# Fitting an antibody to AF_2093

The surface in question on AF_2093, an uncharacterized protein from Archaeoglobus fulgidus, combines a helix rich in charged and aromatic residues with neighbouring strands and loops. Here an antibody Fv is varied against it, with each mutant built on the best design so far, called the reference. Every structure and every effect on binding comes from a prediction model's view of the interface, and none is measured.

Target: MDVEIVEELSKMLAGRKAVTEEEIRRKAIRCALKIMGARLVGIDAELIEDVTCSLIDCPITLKSLHFSEKVKIGDVLFYHPHVIKPEKEDFEQAYFEYKQSKKFLDAFDIMREVTDRFFEGYEAEGRYMRKYTKDGRNYYAFFSTIDDTFEDVDIHLRMVDEVDGDYVVIVPTENELNPFLKFFKQYSEDAKRAGLKIWVVNPDEKTIDPFIGYPKDFRLLKGFKN

Starting antibody: VH: EVQLVESGGGLVKPGGSLRLSCAASGFTFSFYWMSWVRQAPGKGLEWVGRIKSKEDGGTTDYAAPVKGRFTISRDDSKNTLYLQMNSLKTEDTAVYYCTTGYDYLRGWPLDYWGQGTLVTVSS VL: DIVMTQSPDSLAVSLGERATINCKSSQSVLYSSDNKNYLAWYQQKPGQPPKLLMYWASTLESGVPDRFSGSGSGAEFTLTISSLQAEDVAIYYCQQYYSTYTFGGGTKVEIK

Predicted structure:
């Protein structure tokens, strides 16, 4: 399980000469979804921590990337492979990914809080994919960003059919609308046809709104009034 | 290709002022801390000062001989580093180099250097 | 400030022979948290800006010939050119980057 996720994460990061722990953690969660699907509900924070550490400190497979060297530039700690000196472009790419990753990780607990409130009265289980159950009805919420959801759309489309219940991707607001418009233009019809739901949390206002798709249970529609 | 091109050097009288510029290209200027290093004719290298990136607070540090007289600034929109030199002395006569530098735990070596610009302080 | 002292001030070496340059810092530049020596070597040819040769005391910068090597730890360091070539005639500077920057006085290397 850990080995498969570490190897998939290493493929995702192939060719990178500089990364941050935040990027590794964000992408580890995405790889865990790809490998485990709905079983991700049963995974605690220590698995993602262990996967992250295996790329930085203690490789658990020969196919793993190993970012053993540290570079602090400003307040950001970068990691790079031994004996490789990253170039400025490598740090620029890593910094771009860091900003996305930090925004997601900082918003994660708020997104979970807002989603728990939306599903008030449901039993909740899981961290990175959160299962909400009431009266035999299940909703599976996966926390991501709209840009990552764009890249992973085929995985999310499969998840709609694979979970026992409804599948929804929860994403935070962005500073600009362009990522949402890009997703809408390219994938909105496919997502609607497949039943993929994408809901947007504003972490500052603590609101949740549908971007794609509504819950089947019309009683939940009241939760979008904020 | 990384390029650092200094300009603004010349002859100035003691007590005078001069402003040096360094045009940067081939890398993301706003990401890096920048330094000035000088070399008097026939002498060794001397670090003058540094400015941090805006994200790291944009603060400056100076070597003791120039503190209070020199001011480093940057304009990230123009990819340009500046050195304002006031109250110039004859011992400030040197070739001034623009260099890249940033913090890796304790520091990082000066990777890239411009060709330098000559400042001559003479009566 | 960390004072860097180089020796000798100048060195004449026959083509193909070994050149050795010493550098001493007034305090250790080994950082215990990462076990790295924050020491660099630069080469400066006449009329040119300095060029970074190596960092972390012994790590060669990209494109630097393997006849250049660095050794030492803590406060004492050595730059070695195993077989001097004509293009190696230059002034060599050591530099600490443990706390701001301080350069050694330089060592001029010439062909004997």
């Amino acid at each position: 399980m850990d080995v498969e996720i570490v190897e998939e994460l290493s493929k995702m990061l192939a060719g990178r000469k500089a990364v941050t722990e935040e990027e590794i953690r964000r992408k580890a969660i995405r790889c865990a979804l790809k490998i485990m699907g709905a079983r991700l509900v049963g995974i605690d924070a220590e698995l993602i921590e262990d996967v992250t550490c295996s790329l930085i400190d203690c490789p658990i497979t020969l196919k793993s990337l190993h970012f053993s060297e540290k570079v602090k530039i400003g307040d950001v700690l970068f990691y790079h492979p031994h004996v490789i000196k990253p170039e400025k472009e490598d740090f620029e790419q890593a910094y771009f990914e860091y900003k996305q990753s930090k925004k997601f990780l900082d918003a994660f607990d708020i997104m979970r809080e807002v989603t728990d409130r939306f599903f008030e009265g449901y039993e909740a289980e899981g961290r990175y994919m959160r299962k909400y159950t009431k009266d035999g009805r299940n909703y599976y919420a996966f926390f991501s960003t709209i840009d990552d959801t764009f890249e992973d759309v085929d995985i999310h489309l499969r998840m709609v059919d694979e979970v026992d219940g409804d599948y929804v991707v929860i994403v935070p607001t962005e500073n600009e609308l362009n990522p949402f418009l890009k997703f809408f233009k390219q994938y909105s019809e496919d997502a609607k046809r497949a039943g993929l739901k994408i809901w947007v949390v504003n972490p500052d206002e603590k609101t949740i709104d549908p971007f794609i798709g509504y819950p089947k249970d019309f009683r939940l529609l009241k939760g979008f009034k904020n | 290709e990384v390029q650092l091109v200094e300009s603004g050097g010349g002859l100035v009288k003691p007590g005078g002022s001069l402003r040096l510029s360094c045009a940067a290209s081939g890398f993301t200027f706003s990401f890096y801390w920048m330094s000035w290093v000088r070399q008097a004719p026939g002498k060794g290298l001397e670090w003058v000062g540094r400015i941090k990136s805006k994200e790291d607070g944009g603060t400056t540090d100076y070597a003791a001989p120039v503190k209070g007289r020199f001011t480093i600034s940057r304009d990230d929109s123009k990819n340009t580093l500046y050195l304002q030199m006031n109250s110039l002395k004859t011992e400030d006569t040197a070739v001034y180099y623009c260099t890249t530098g940033y913090d890796y735990l304790r520091g990082w070596p000066l990777d890239y250097w411009g060709q330098g610009t000559l400042v001559t302080v003479s009566s | 400030d960390i004072v860097m002292t180089q020796s000798p001030d100048s060195l004449a070496v026959s083509l193909g022979e070994r050149a050795t340059i010493n550098c001493k810092s007034s305090q250790s530049v080994l950082y215990s948290s990462d076990n790295k020596n924050y020491l660099a070597w630069y080469q400066q040819k006449p009329g040119q800006p300095p060029k970074l040769l190596m960092y972390w005391a012994s790590t060669l910068e990209s494109g630097v010939p393997d006849r250049f090597s660095g050794s030492g730890s803590g406060a004492e360091f050595t730059l070695t050119i195993s077989s001097l070539q004509a293009e190696d005639v230059a002034i060599y500077y050591c530099q600490q980057y443990y706390s701001t920057y301080t350069f050694g006085g330089g060592t001029k290397v010439e062909i004997k």

Antibody residues are labelled VH or VL and numbered sequentially along each chain. Unlabelled residues belong to the target.

## Mutant 1

Q: The starting antibody has no reliable placement, so its contacts are unknown. What does VH E55->M/D56->N/Y104->R/W108->Y do?

A: The mutant is just as poor by the score, and the start remains the reference. The model still cannot settle on a binding mode.

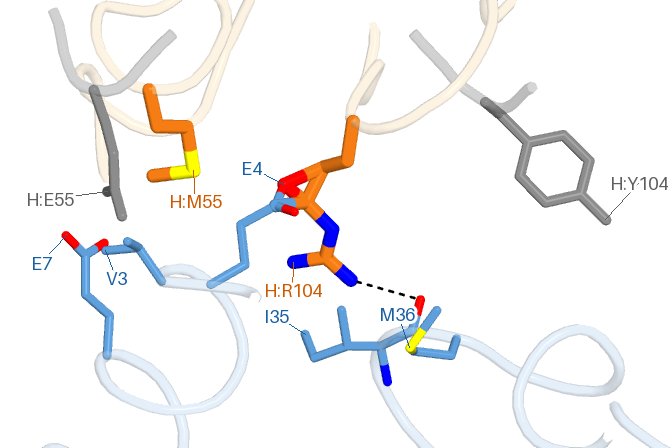
VH Y104->R/E55->M near target V3, E4, E7, I35 and M36, with the old binder overlaid on the new pose, old side chains gray, new ones orange and target residues blue. These views use one predicted model apiece and draw its polar contacts as dashes; the text counts only contacts that most of the models share.

## Mutant 2

Q: From the same unplaced start, what about VH S30->R/Y104->F/L105->S with VL N35->E/S62->R?

A: Predicted affinity rises sharply, making this the reference. VH F104 nestles among I73, F78, F91, E92 and Y95, a largely hydrophobic patch that plausibly suits a ring without a hydroxyl. The VH S105 backbone hydrogen-bonds to Y95, and VL R62 forms salt bridges with E87 and E89. VH R30 only grazes E176, while VL E35 has no lasting partner. No single substitution can take the credit.

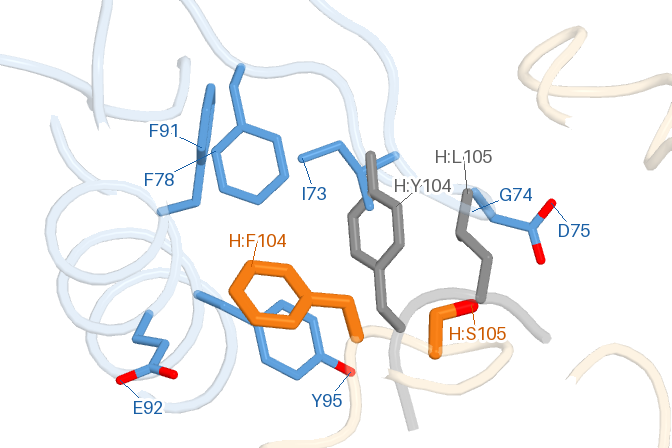
VH Y104->F/L105->S among target I73, F78, F91, E92 and Y95, with the old binder overlaid on the new pose.

## Mutant 3

Q: VL R62 pairs with E87 and E89, while VH T100 and VH A107's predecessor, glycine, lack stable contacts. How does VH T100->R/G107->A with VL R62->K fare?

A: It is slightly superior by the score and is carried forward. VL K62 keeps only the E87 bridge, VH R100 sits near the similarly charged K88, and VH A107 has no regular partner. These contacts do not explain the gain.

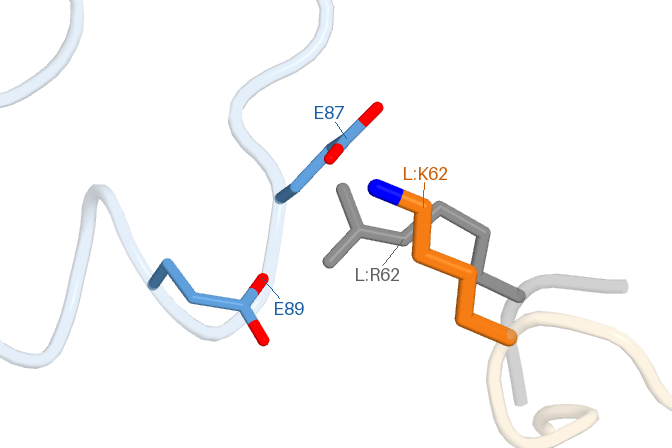
VL R62->K beside target E87 and E89.

## Mutant 4

Q: VH G101, in CDR-H3, makes no consistent target contact. Does VH G101->S matter?

A: It is predicted to be neutral and is not kept. The serine finds no partner either. Elsewhere, VH K54 gains a bridge to E176 while VH F104 loses F78, changes that may offset each other.

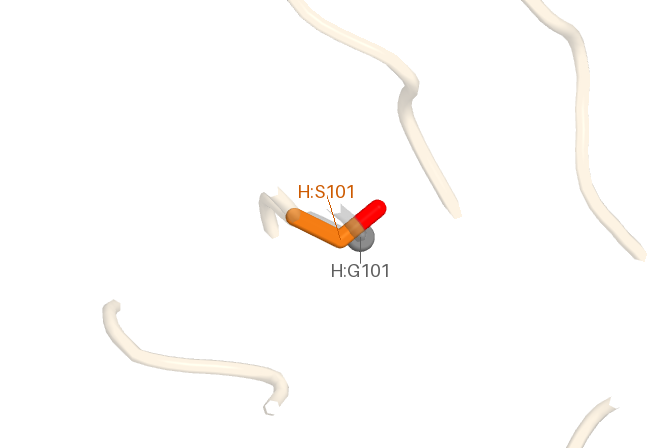
VH G101->S, with no target residue near enough to draw.

## Mutant 5

Q: VL K36 rests against I73, and VL T59 has no persistent contact. What follows from VL K36->R/T59->E?

A: Predicted affinity holds about level, and the reference stays. VL R36 hydrogen-bonds to the K72 backbone and VL E59 pairs with K85, but VH Y102 loses its packing against E92, perhaps cancelling any benefit.

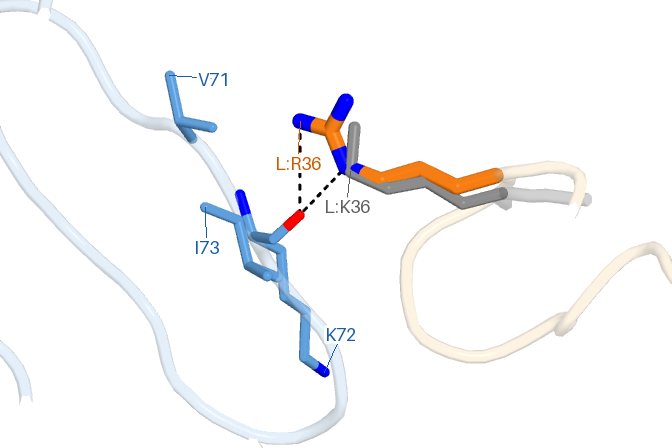
VL K36->R beside target V71, K72 and I73.

## Mutant 6

Q: VH F31 lies against F96. What if VH F31->Y accompanies VL K36->R/T59->E?

A: The combination is expected to bind about as well as the reference and is set aside. VH Y31 preserves the aromatic contact and VL R36 again reaches the K72 backbone. VL E59 lacks a regular partner this time, suggesting that its salt bridge is easily lost.

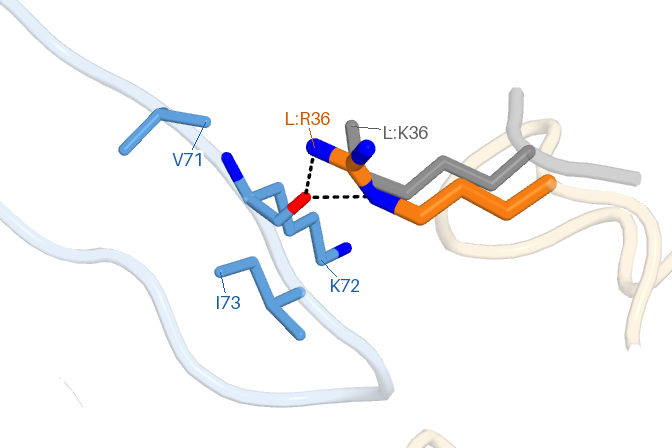
VL K36->R with target V71, K72 and I73.

## Mutant 7

Q: VH R106 just brushes G74. What is the effect of VH R106->K?

A: The substitution is predicted to be neutral, so arginine stays. Lysine keeps the charge and gives up only a marginal contact, which probably contributes little.

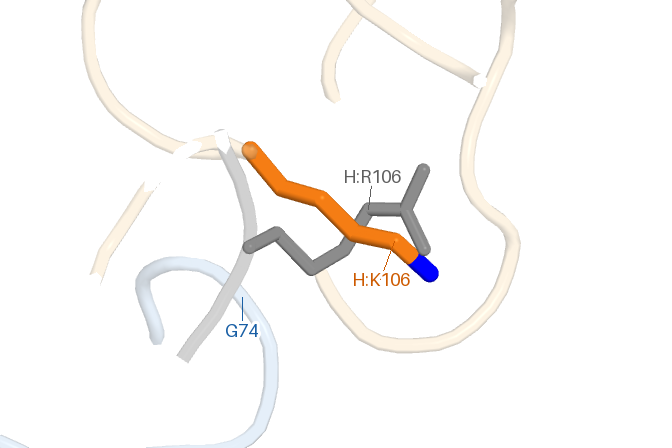
VH R106->K near target G74.

## Mutant 8

Q: VH S105 hydrogen-bonds to the D75 backbone and both bonds to and leans on Y95. VH A107 has no stable contact. How does VH S105->T/A107->G compare?

A: It is roughly equal by the score and is not adopted. VH T105 bonds to the I73 backbone instead and touches V76 and Y95, while VH G107 remains unengaged. Either small hydroxyl side chain seems able to find a backbone partner.

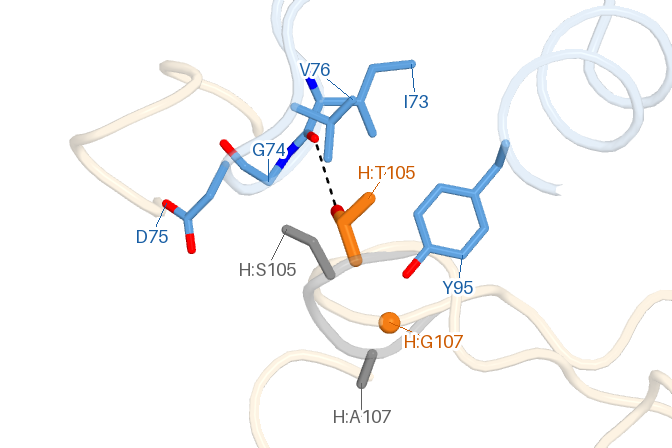
VH S105->T/A107->G near target I73, G74, D75, V76 and Y95.

## Mutant 9

Q: Of VH G101, VL K36 and VL T59, only the lysine consistently touches the target, at I73. What happens with VH G101->S plus VL K36->R/T59->E?

A: This mutant is expected to be a stronger binder and becomes the reference. VL R36 bonds to the K72 backbone while retaining I73, and VL E59 bridges to K85. VH W108 also gains contact with F91, and VH P109 with K88. The VH and VL changes are predicted to be neutral separately, so they appear to cooperate, perhaps by adjusting how CDR-H3 sits.

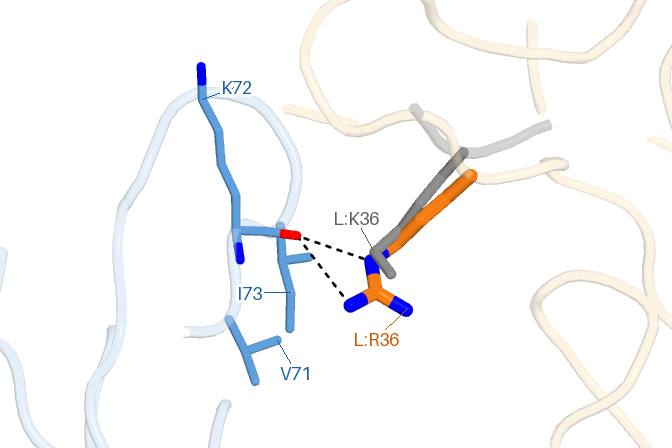
VL K36->R alongside target V71, K72 and I73.

## Mutant 10

Q: With VH F31 still against F96, what does VH F31->Y do alone?

A: Predicted affinity falls, and the reference stands. Tyrosine still meets F96, but VH E55 and VH D103 lose their bridges to K99, although VH D56 gains one. The cost may lie in this rearrangement of nearby charges.

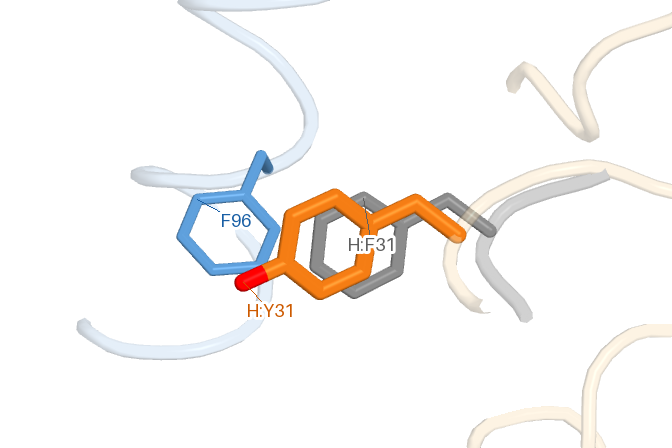
VH F31->Y against target F96.

## Mutant 11

Q: VL D34 lies along K72, I73 and G74, bonding to the G74 backbone, and VL K62 pairs with E87. What comes of VL D34->Y/K62->Y?

A: The pair is predicted to be strongly deleterious and is dropped. The antibody can no longer be placed reliably. A bulky ring may crowd the G74 loop, and tyrosine cannot replace lysine's charge, but the two effects are not separated.

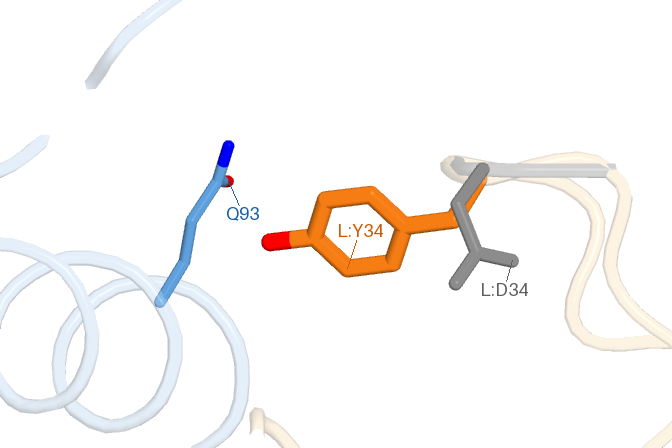
VL D34->Y near target Q93, with the old binder overlaid on the new pose.

## Mutant 12

Q: VH F31 contacts F96, VH R106 now contacts G74, and VH S53 has no lasting partner. What about VH F31->Y/S53->T/R106->K?

A: Predicted affinity rises, and all three enter the reference. VH Y31 keeps F96, VH K106 skims G74, and VH T53 stays unengaged. The benefit may be indirect, as VH F104 gains F91 while VH S105 gains Y95 packing and a bond to the D75 backbone. Given mutant 10, the tyrosine's effect seems to depend on its companions.

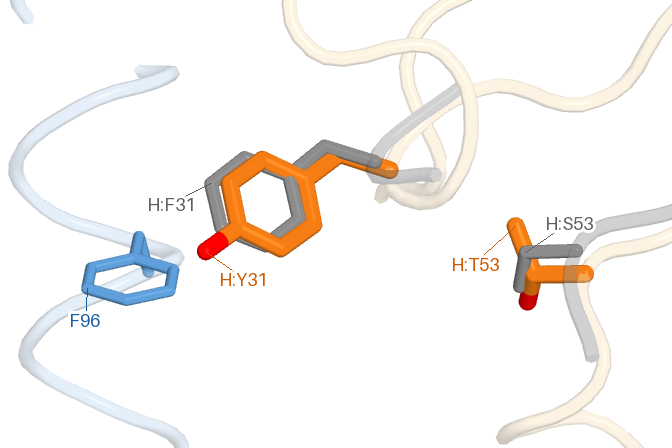
VH F31->Y/S53->T with target F96.

## Mutant 13

Q: VH E55 lies against K99 and forms a salt bridge with it, whereas VH T53 and VH A107 lack stable contacts. How does VH T53->S/E55->T/A107->G fare?

A: It is slightly inferior by the score and is not kept. VH T55 bonds through its backbone to N175, and the other two positions remain unengaged. Losing the K99 bridge, along with that between VH K54 and E176, may account for the dip.

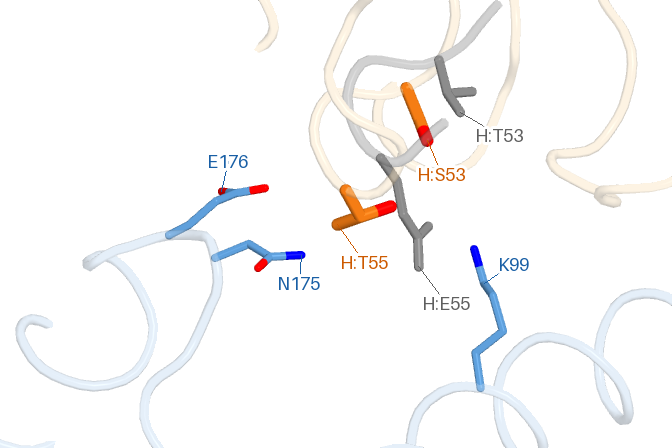
VH T53->S/E55->T near target K99, N175 and E176.

## Mutant 14

Q: VH A107 has no regular target partner. What does VH A107->G do by itself?

A: Predicted affinity hardly moves, so alanine remains. Glycine makes no lasting contact either, and although neighbouring contacts shuffle, the methyl group appears dispensable.

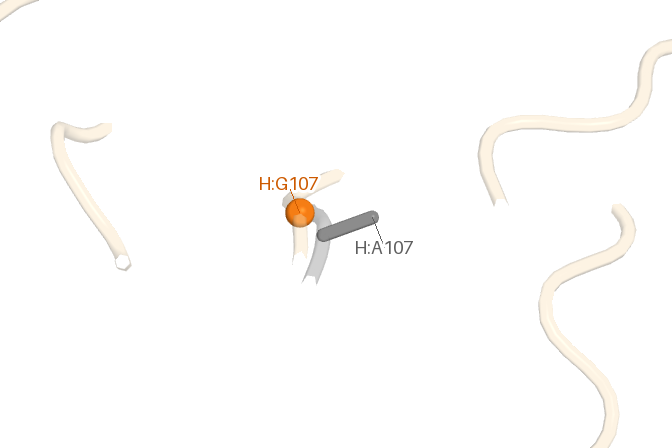
VH A107->G, with no target residue within drawing range.

## Mutant 15

Q: VH D111 bridges to K88 while sitting near the similarly charged E92, and VL Y38 bonds to the G74 backbone. What results from VH D111->W with VL Y38->M?

A: A much weaker binder is expected, and the reference is retained. VH W111 touches K88 but cannot pair with its charge, and VL M38 loses hold of the target. The antibody shifts, breaking the VH K54 and VH E55 bridges to E176 and K99. Removing polar anchors from both chains is a likely cause.

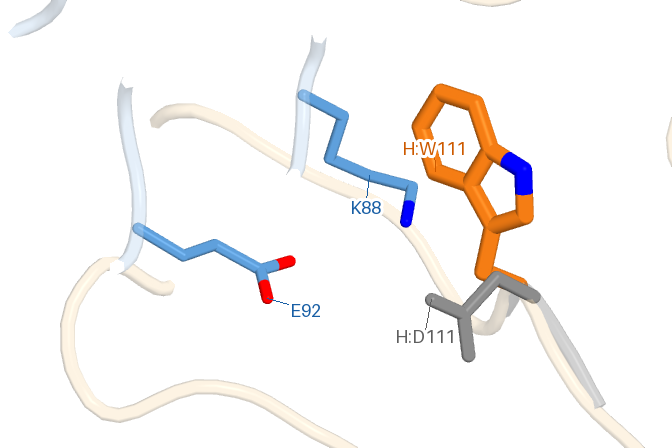
VH D111->W beside target K88 and E92.

## Mutant 16

Q: VH P109 rests on K88, while VH T53 and VH A107 are unengaged. What does VH T53->S/A107->G/P109->Y bring?

A: The set is predicted to be deleterious and is left behind. VH Y109 still meets K88, but the same CDR-H2 bridges disappear, as does the bond from VH Y102 to the E92 backbone. The larger ring may displace the loop, though a contribution from VH S53 cannot be excluded.

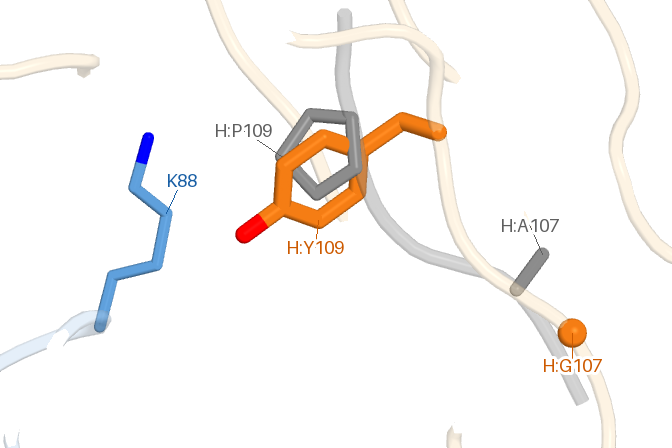
VH A107->G/P109->Y near target K88.

## What this target wants

Mutant 12 is the best design overall, far superior to the start by the score and with a confidently modelled interface.

Final antibody: VH: EVQLVESGGGLVKPGGSLRLSCAASGFTFRYYWMSWVRQAPGKGLEWVGRIKTKEDGGTTDYAAPVKGRFTISRDDSKNTLYLQMNSLKTEDTAVYYCTRSYDFSKAWPLDYWGQGTLVTVSS VL: DIVMTQSPDSLAVSLGERATINCKSSQSVLYSSDERNYLAWYQQKPGQPPKLLMYWASELEKGVPDRFSGSGSGAEFTLTISSLQAEDVAIYYCQQYYSTYTFGGGTKVEIK

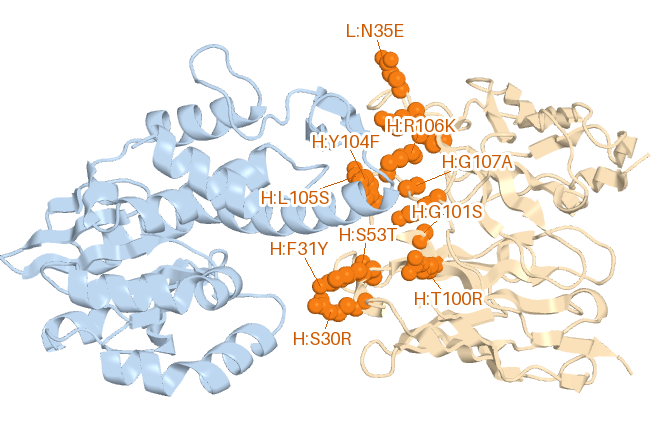
The final complex, with the target pale blue, the binder pale orange and side chains that differ from the start as orange spheres.

The predictions favor an aromatic centre, with VH F104 against I73, F78, F91 and Y95, and VH W108 against K88, F91 and E92. Beside it, they accept serine or threonine at VH 105 and place an aromatic ring at VH 31 against F96.

Around that centre, they favor complementary charges. Acidic VH E55 and VH D103 meet K99, VH D111 meets K88, and VL E59 meets K85, while basic VH K54 and VL K62 meet E176 and E87 respectively. Polar VL S33, VL D34, VL R36 and VL Y38 hydrogen-bond to the target backbone at K72 and G74.

The predictions disfavor mutants that trade these polar anchors for bulky, less polar side chains, or that include a large ring at VH 109. They also favor judging substitutions in combination, since changes that look neutral apart can help together.